# Tuning a nanobody against a cyanobacterial BrnT family toxin

The starting design is a 125-residue nanobody that lies across a helix and several strands of its target, a BrnT family toxin from Cyanophyceae. Every structure and outcome here is computed, and none is measured.

Target sequence: MFPLQKEAEMVFFDPLAIHDLDPGCITEERFIAVGMGNMGSLLVVIYTLRGEVIRLISARRATKQERKTYEKGI

Starting nanobody: EVQLVESGGGLVEAGGSLRLSCVASGLTSSVVLMAWFRQVPGQEREFVSHIIWSTGRAYYADSVKGRFTISRDNAKNAMYLQMNELKPDDTAVYYCAAFDPDLADISGGEFDLFWGQGTQVTVSS

Predicted starting complex, target first:
Amino acid sequence: MFPLQKEAEMVFFDPLAIHDLDPGCITEERFIAVGMGNMGSLLVVIYTLRGEVIRLISARRATKQERKTYEKGI
Amino acid sequence: EVQLVESGGGLVEAGGSLRLSCVASGLTSSVVLMAWFRQVPGQEREFVSHIIWSTGRAYYADSVKGRFTISRDNAKNAMYLQMNELKPDDTAVYYCAAFDPDLADISGGEFDLFWGQGTQVTVSS
Repeated sequence: MFPLQKEAEMVFFDPLAIHDLDPGCITEERFIAVGMGNMGSLLVVIYTLRGEVIRLISARRATKQERKTYEKGI
Repeated sequence: EVQLVESGGGLVEAGGSLRLSCVASGLTSSVVLMAWFRQVPGQEREFVSHIIWSTGRAYYADSVKGRFTISRDNAKNAMYLQMNELKPDDTAVYYCAAFDPDLADISGGEFDLFWGQGTQVTVSS
């Protein structure tokens, strides 16, 4: 339902994607994925475990610092 | 084929402890997290805890925080839930769930989870 959703879905197929808890959210369980979309952009995808599914919430392009973190895992 | 097999449930008195295990097979190296849910008959499944598979970082529902501890053993593809200070309200069927995006069905920005068959935990007062 959001503009980058299809590209964000492809992040979950990046074997080098980094997944962790979203430290900025205190009211629900949110996760962060940092990985490559299918258009060659490094994305930050926010998702949640809602009900009995994983639901993608939003996506944006990674910052320079987030890219450095991703590249260290390579 | 993905299979998640829970064990360790049983009957215990209030204040007691149980340790649940979930052994997984068929998941890929892309598994992101595993989780425990619980369900009382006639109610929806309730989140209990999850663990990020790559880092071991855990998160807990408020109702169990401080009493339950989730852990994993990557080499065995196993997840555990140590349940201490059990209360009658913890009585439920406990389910193991896994998120593996390489295997999961995806529709409309949602990935399905894989589920075990459950193990009964009964806490008597």

Numbering runs sequentially along each chain, without an antibody scheme. The binder's CDR3 pairs backbone to backbone with the target's I54 and L56 and reaches E9 and F12 on the helix. CDR1 and CDR2 cover the target's H19, D20, L21, E29 and F31, while framework residues meet its L49 and E52.

Each mutant is made from the baseline, meaning the best design so far, and compared with it. Changed positions always belong to the binder.

## Mutant 1: position 111

The change is F to Q at position 111 in CDR3. This phenylalanine rests against the target's F12, I54 and L56 and forms a backbone hydrogen bond with I54.

The mutant is predicted to associate far less readily than the baseline, and no reliable binding pose emerges. A polar amide is probably a poor substitute for a ring among three hydrophobic side chains.

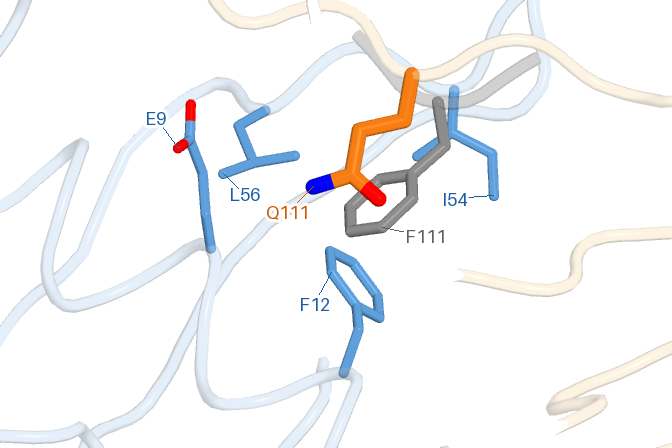
F to Q at position 111 with target E9, F12, I54 and L56, showing the old side chain in gray, the new one in orange and target residues in blue. In every panel, a dashed line is a polar contact in that particular model; some don't hold up in repeat predictions, and the text doesn't count them.

## Mutant 2: position 99

Here the change is F to Y at position 99, a CDR3 residue in contact with the target's F12 and I54.

It sharply decreases predicted affinity, and the binder cannot be placed with confidence. Tyrosine adds only a hydroxyl, so the site may have no way to accommodate a polar tip on the ring.

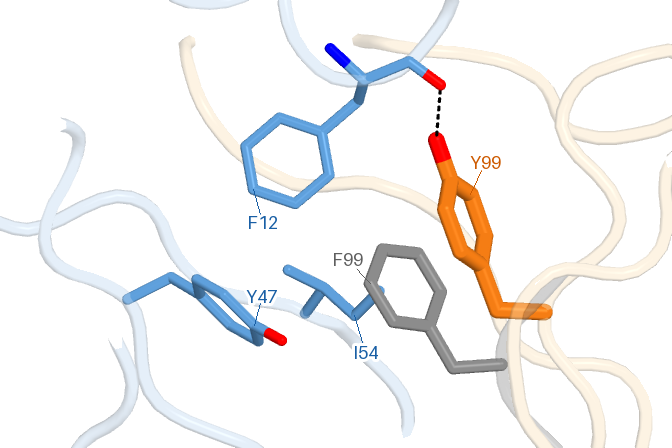
F to Y at position 99, with target F12, Y47 and I54.

## Mutant 3: positions 32 and 99

This mutant combines V to T at position 32 with F to L at position 99. V32, in CDR1, touches the target's H19, and F99 touches its F12 and I54.

The prediction is a regression from the baseline. L99 keeps both partners and T32 hydrogen bonds to the backbone of target F12, but the pose shifts. Target F31 loses the binder's L33 and I52 and picks up F47. Either change could be responsible.

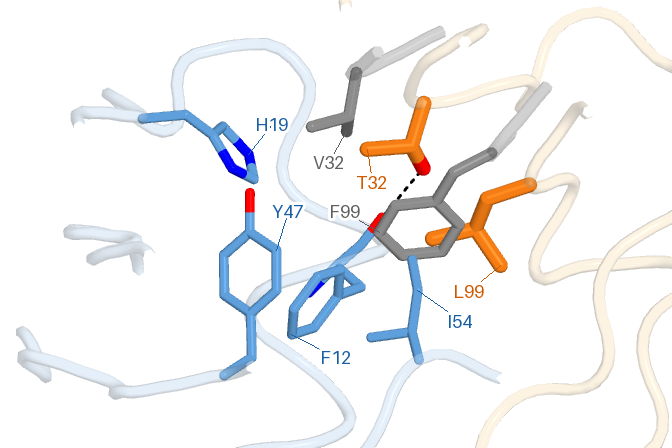
V to T at position 32 and F to L at position 99, with target F12, H19, Y47 and I54.

## Mutant 4: positions 57 and 111

The changes are R to Y at position 57 and F to L at position 111. R57, in CDR2, forms a salt bridge with target D20 and touches L21. F111 sits against target F12, I54 and L56.

Modelled binding is impaired. L111 preserves the ring's partners and the backbone bond, whereas Y57 finds no lasting contact. The missing salt bridge is a plausible cause, though the smaller side chain at 111 may contribute.

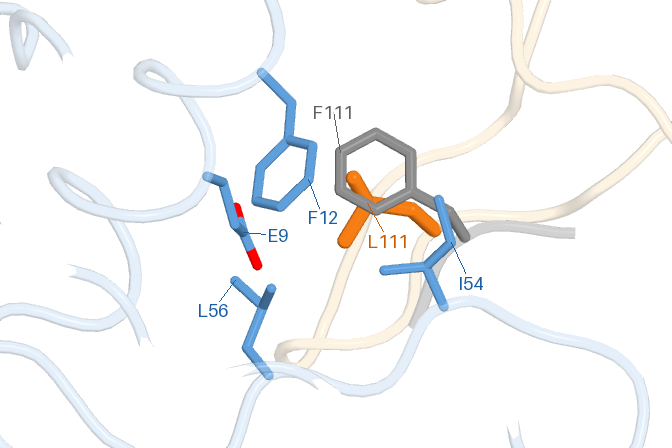
F to L at position 111, with target E9, F12, I54 and L56.

## Mutant 5: positions 32 and 99

V to L at position 32 comes with F to I at position 99. The original residues contact target H19 and the target's F12/I54 pair, respectively.

With both in place, predicted binding falls steeply and no dependable pose remains. Both replacements are hydrophobic, which suggests that shape matters too, but the two effects cannot be separated.

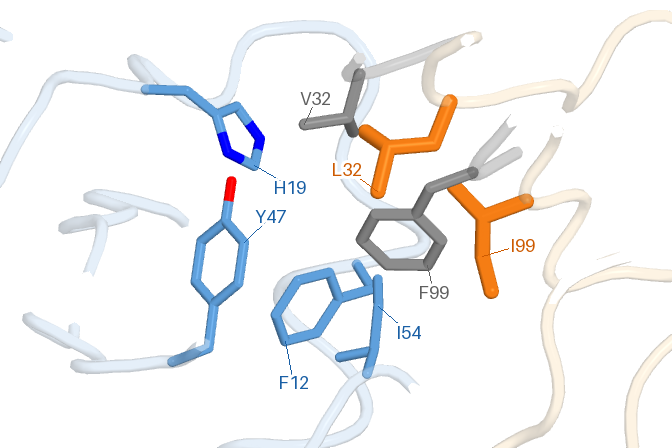
V to L at position 32 and F to I at position 99, with target F12, H19, Y47 and I54.

## Mutant 6: positions 54 and 102

The changes are S to N at position 54 in CDR2 and D to F at position 102 in CDR3. S54 only grazes target H19, and D102 just brushes target F12 and F13.

The calculation suggests better binding, and this becomes the baseline. F102 settles against target F13, while N54 has no persistent partner. Trading a charge for a ring beside an aromatic patch is the likelier explanation, although neither change is tested alone.

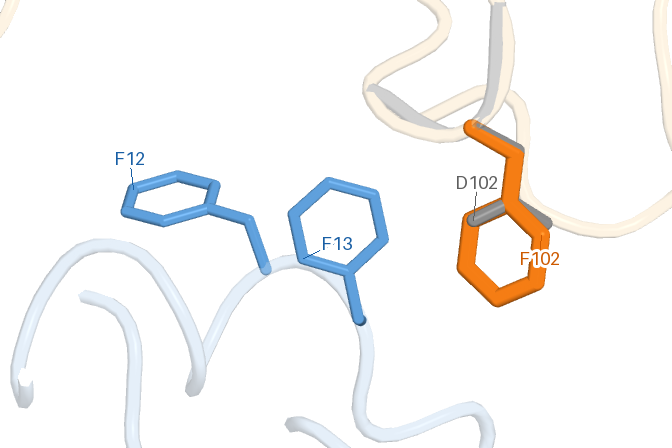
D to F at position 102, with target F12 and F13.

## Mutant 7: positions 32 and 109

This one pairs V to Y at position 32 with G to N at position 109. V32 touches target H19. G109, in CDR3, hydrogen bonds through its backbone to target E9 and L56.

The mutant is expected to associate much less readily. Y32 contacts target F12 and hydrogen bonds to H19, and N109 adds a bond to the L56 backbone. However, the E9 bond disappears, and the binder's L33 and I52 leave target F31. The larger side chains may gain their contacts by disturbing the existing fit.

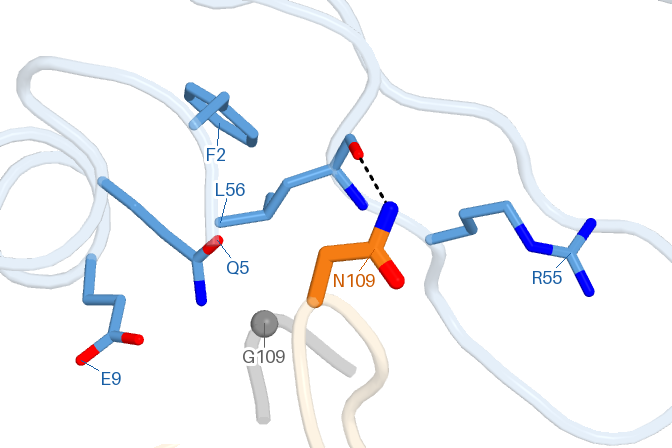
G to N at position 109, with target F2, Q5, E9, R55 and L56.

## Mutant 8: position 108

The single change is G to D at position 108, where the CDR3 glycine makes only glancing contact with target Q5 and E9.

It increases predicted affinity and is carried into the baseline. D108 hydrogen bonds to target Q5, whose amide can donate to a carboxylate. That extra link to the helix probably explains the gain.

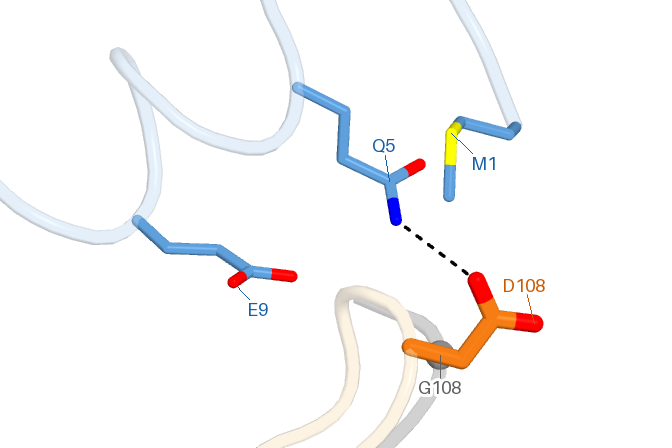
G to D at position 108, with target M1, Q5 and E9.

## Mutant 9: positions 99 and 109

F to L at position 99 is combined with G to E at position 109. In this baseline F99 touches target F12, Y47 and I54, and G109 still bonds to E9 and L56.

The predicted result is a large regression. E109 reaches target M1, F2 and Q5 and forms a salt bridge with R55, but loses the E9 bond. L99 misses Y47, and the binder's L33 and I52 again leave target F31. As in mutant 7, a side chain at 109 may displace more than it adds, though the accompanying change clouds this.

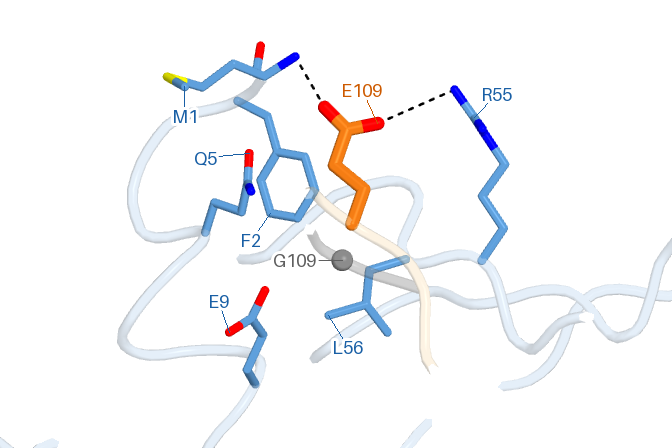
G to E at position 109, with target M1, F2, Q5, E9, R55 and L56.

## Mutant 10: position 57

The change is R to E at position 57, the salt bridge partner of target D20.

Predicted binding is weaker. E57 puts a negative charge next to D20, and two contacts elsewhere drop out. Attraction has presumably become repulsion, which, together with mutant 4, argues for a positive charge here.

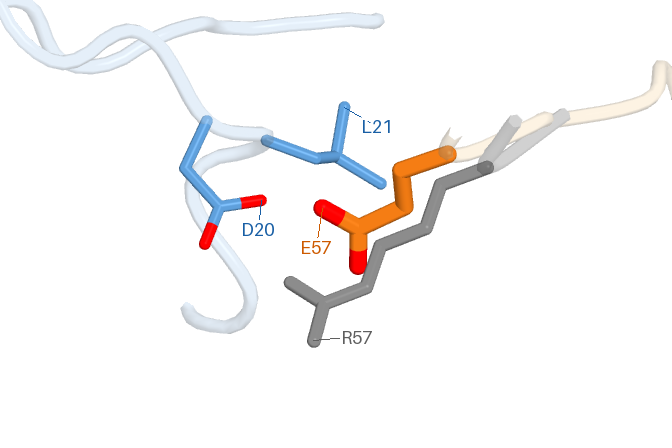
R to E at position 57, with target D20 and L21.

## Mutant 11: position 32

This mutant carries only V to N at position 32, beside target H19.

Computed binding drops a long way. N32 hydrogen bonds to H19, but the binder's L33 and I52 lose target F31, with Y59 touching it instead. The contacts do not fully explain so large a loss. Valine may help seat the neighbouring loops, since the same two F31 contacts vanish in every modelled pose that replaces it.

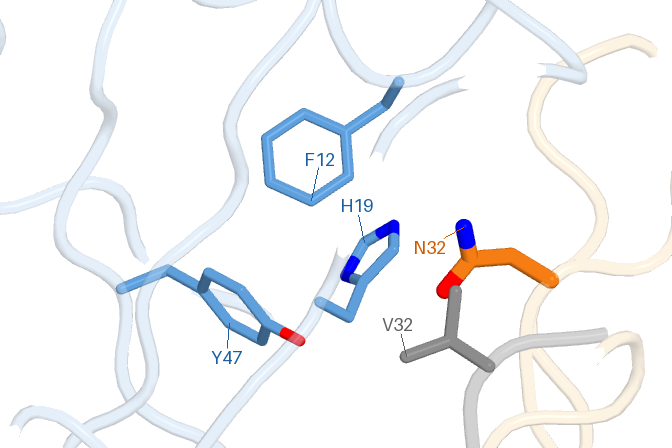
V to N at position 32, with target F12, H19 and Y47.

## Mutant 12: positions 52 and 106

The changes are I to L at position 52 and I to L at position 106. I52, in CDR2, contacts target D20, L21 and F31. I106, in CDR3, lies against target E9.

The modelling points to better binding, so both join the baseline. L52 keeps the same partners, while L106 holds E9 and also reaches target F13. Leucine branches farther from the backbone, which may improve the fit at either site.

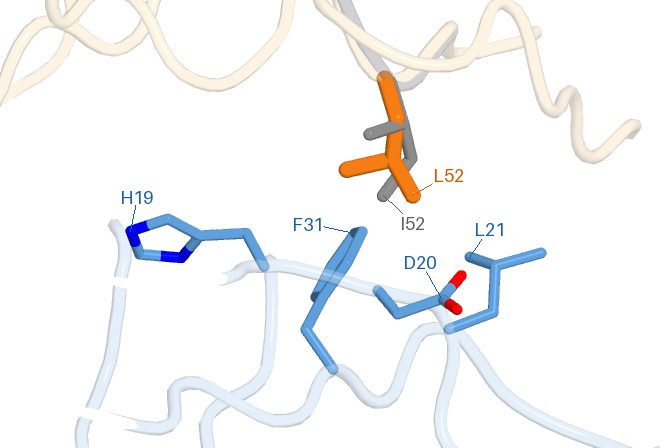
I to L at position 52, with target H19, D20, L21 and F31.

## Mutant 13: positions 110 and 111

E to N at position 110 accompanies F to I at position 111. E110, in CDR3, lies along target V53 and forms a salt bridge with R55. F111 contacts target F12, I54 and L56.

The mutant is predicted to associate far less readily. N110 offers R55 only a neutral hydrogen bond. I111 retains its partners, but the binder's L106 slips off target F13. Both the lost charge pair and the smaller hydrophobic side chain could matter.

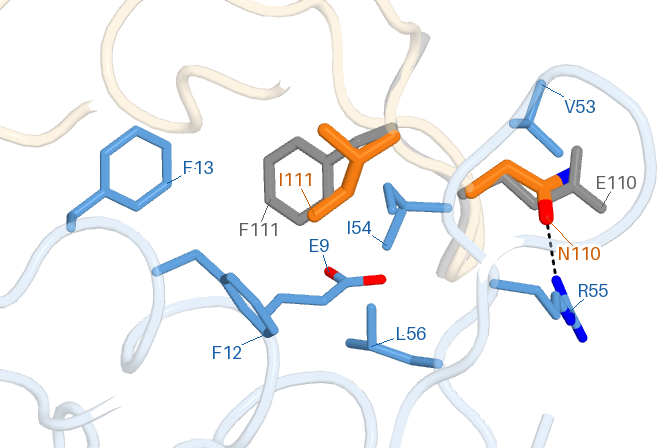
E to N at position 110 and F to I at position 111, with target E9, F12, F13, V53, I54, R55 and L56.

## Mutant 14: positions 59 and 99

Next come Y to N at position 59 and F to R at position 99. Y59, in CDR2, rests on the target's E28/E29 loop, and F99 on its F12 and I54.

Together they greatly decrease predicted affinity, leaving no trustworthy pose. A charge at 99 is a likely culprit, given that a hydroxyl there is already costly, so this says little about Y59.

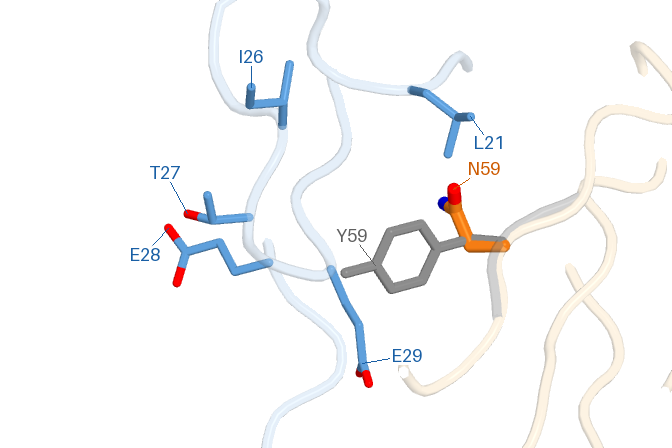
Y to N at position 59, overlaid on the baseline's pose, with target L21, I26, T27, E28 and E29.

## Mutant 15: positions 108 and 111

The changes are D to A at position 108 and F to L at position 111. D108 hydrogen bonds to target Q5, and F111 meets target F12, I54 and L56.

This is a major predicted step back. A108 hardly reaches the helix, L111 loses target L56, and L106 loses target F13. Mutant 8 suggests that removing the aspartate costs something, and poorer packing at 111 may add to it.

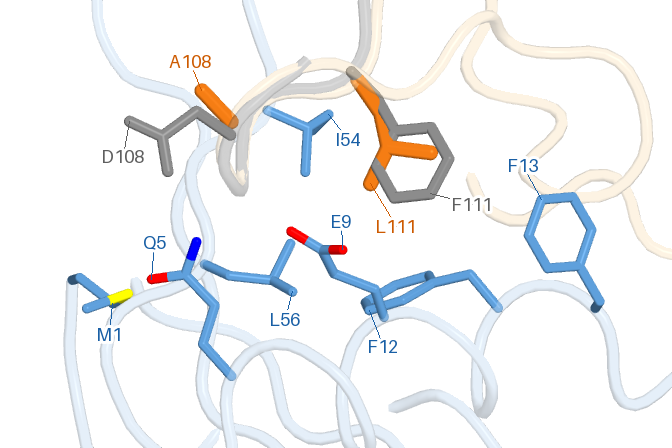
D to A at position 108 and F to L at position 111, with target M1, Q5, E9, F12, F13, I54 and L56.

## Mutant 16: positions 99 and 113

F to W at position 99 is paired with L to F at position 113, both in CDR3. F99 touches target F12 and I54, and L113 touches target L49, E52 and I54.

Binding is predicted to suffer. Both larger rings keep the old partners, with W99 adding target Y47 and F113 adding V53. The contacts do not explain the decline, though crowding is possible.

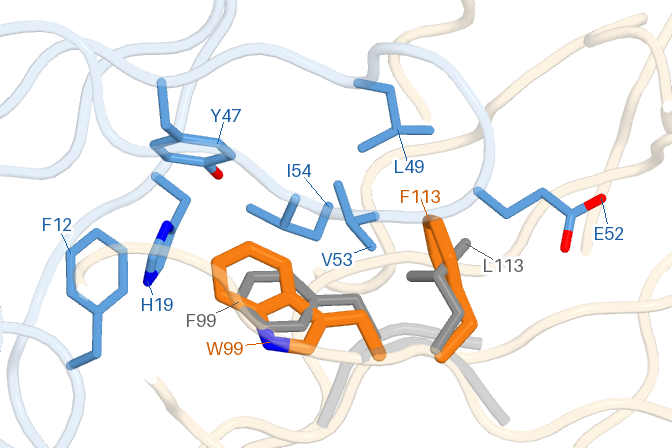
F to W at position 99 and L to F at position 113, with target F12, H19, Y47, L49, E52, V53 and I54.

## The final design and what this target wants

The best design overall is mutant 12, predicted to bind far better than the start, with a confidently modelled interface. It carries I to L at positions 52 and 106, S to N at 54, D to F at 102 and G to D at 108.

Final nanobody: EVQLVESGGGLVEAGGSLRLSCVASGLTSSVVLMAWFRQVPGQEREFVSHILWNTGRAYYADSVKGRFTISRDNAKNAMYLQMNELKPDDTAVYYCAAFDPFLADLSDGEFDLFWGQGTQVTVSS

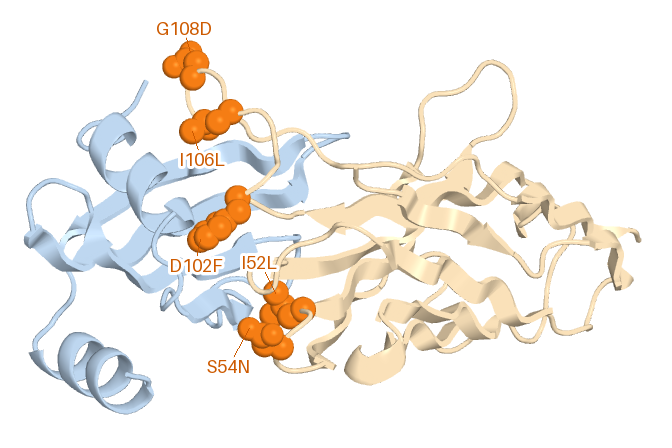
The final complex, with the target pale blue, the binder pale orange and side chains that differ from the start as orange spheres.

The predictions favor phenylalanines at binder positions 99 and 111, covering the hydrophobic patch around target F12 and I54. Polar replacements are especially costly, and no mutant with another hydrophobic residue there matches its baseline. Beside this core, they favor F102 and L106 against target F13, though each arrives with a second change.

Around the edges, they favor R57 opposite target D20, E110 opposite target R55 and D108 bonded to target Q5. They also favor keeping G109 for its backbone bonds, V32 beside target H19, and L33 and L52 on target F31.

The things to avoid are polar groups in the core, a negative charge facing target D20, and extra bulk or hydrogen bonds that come at the expense of the existing fit.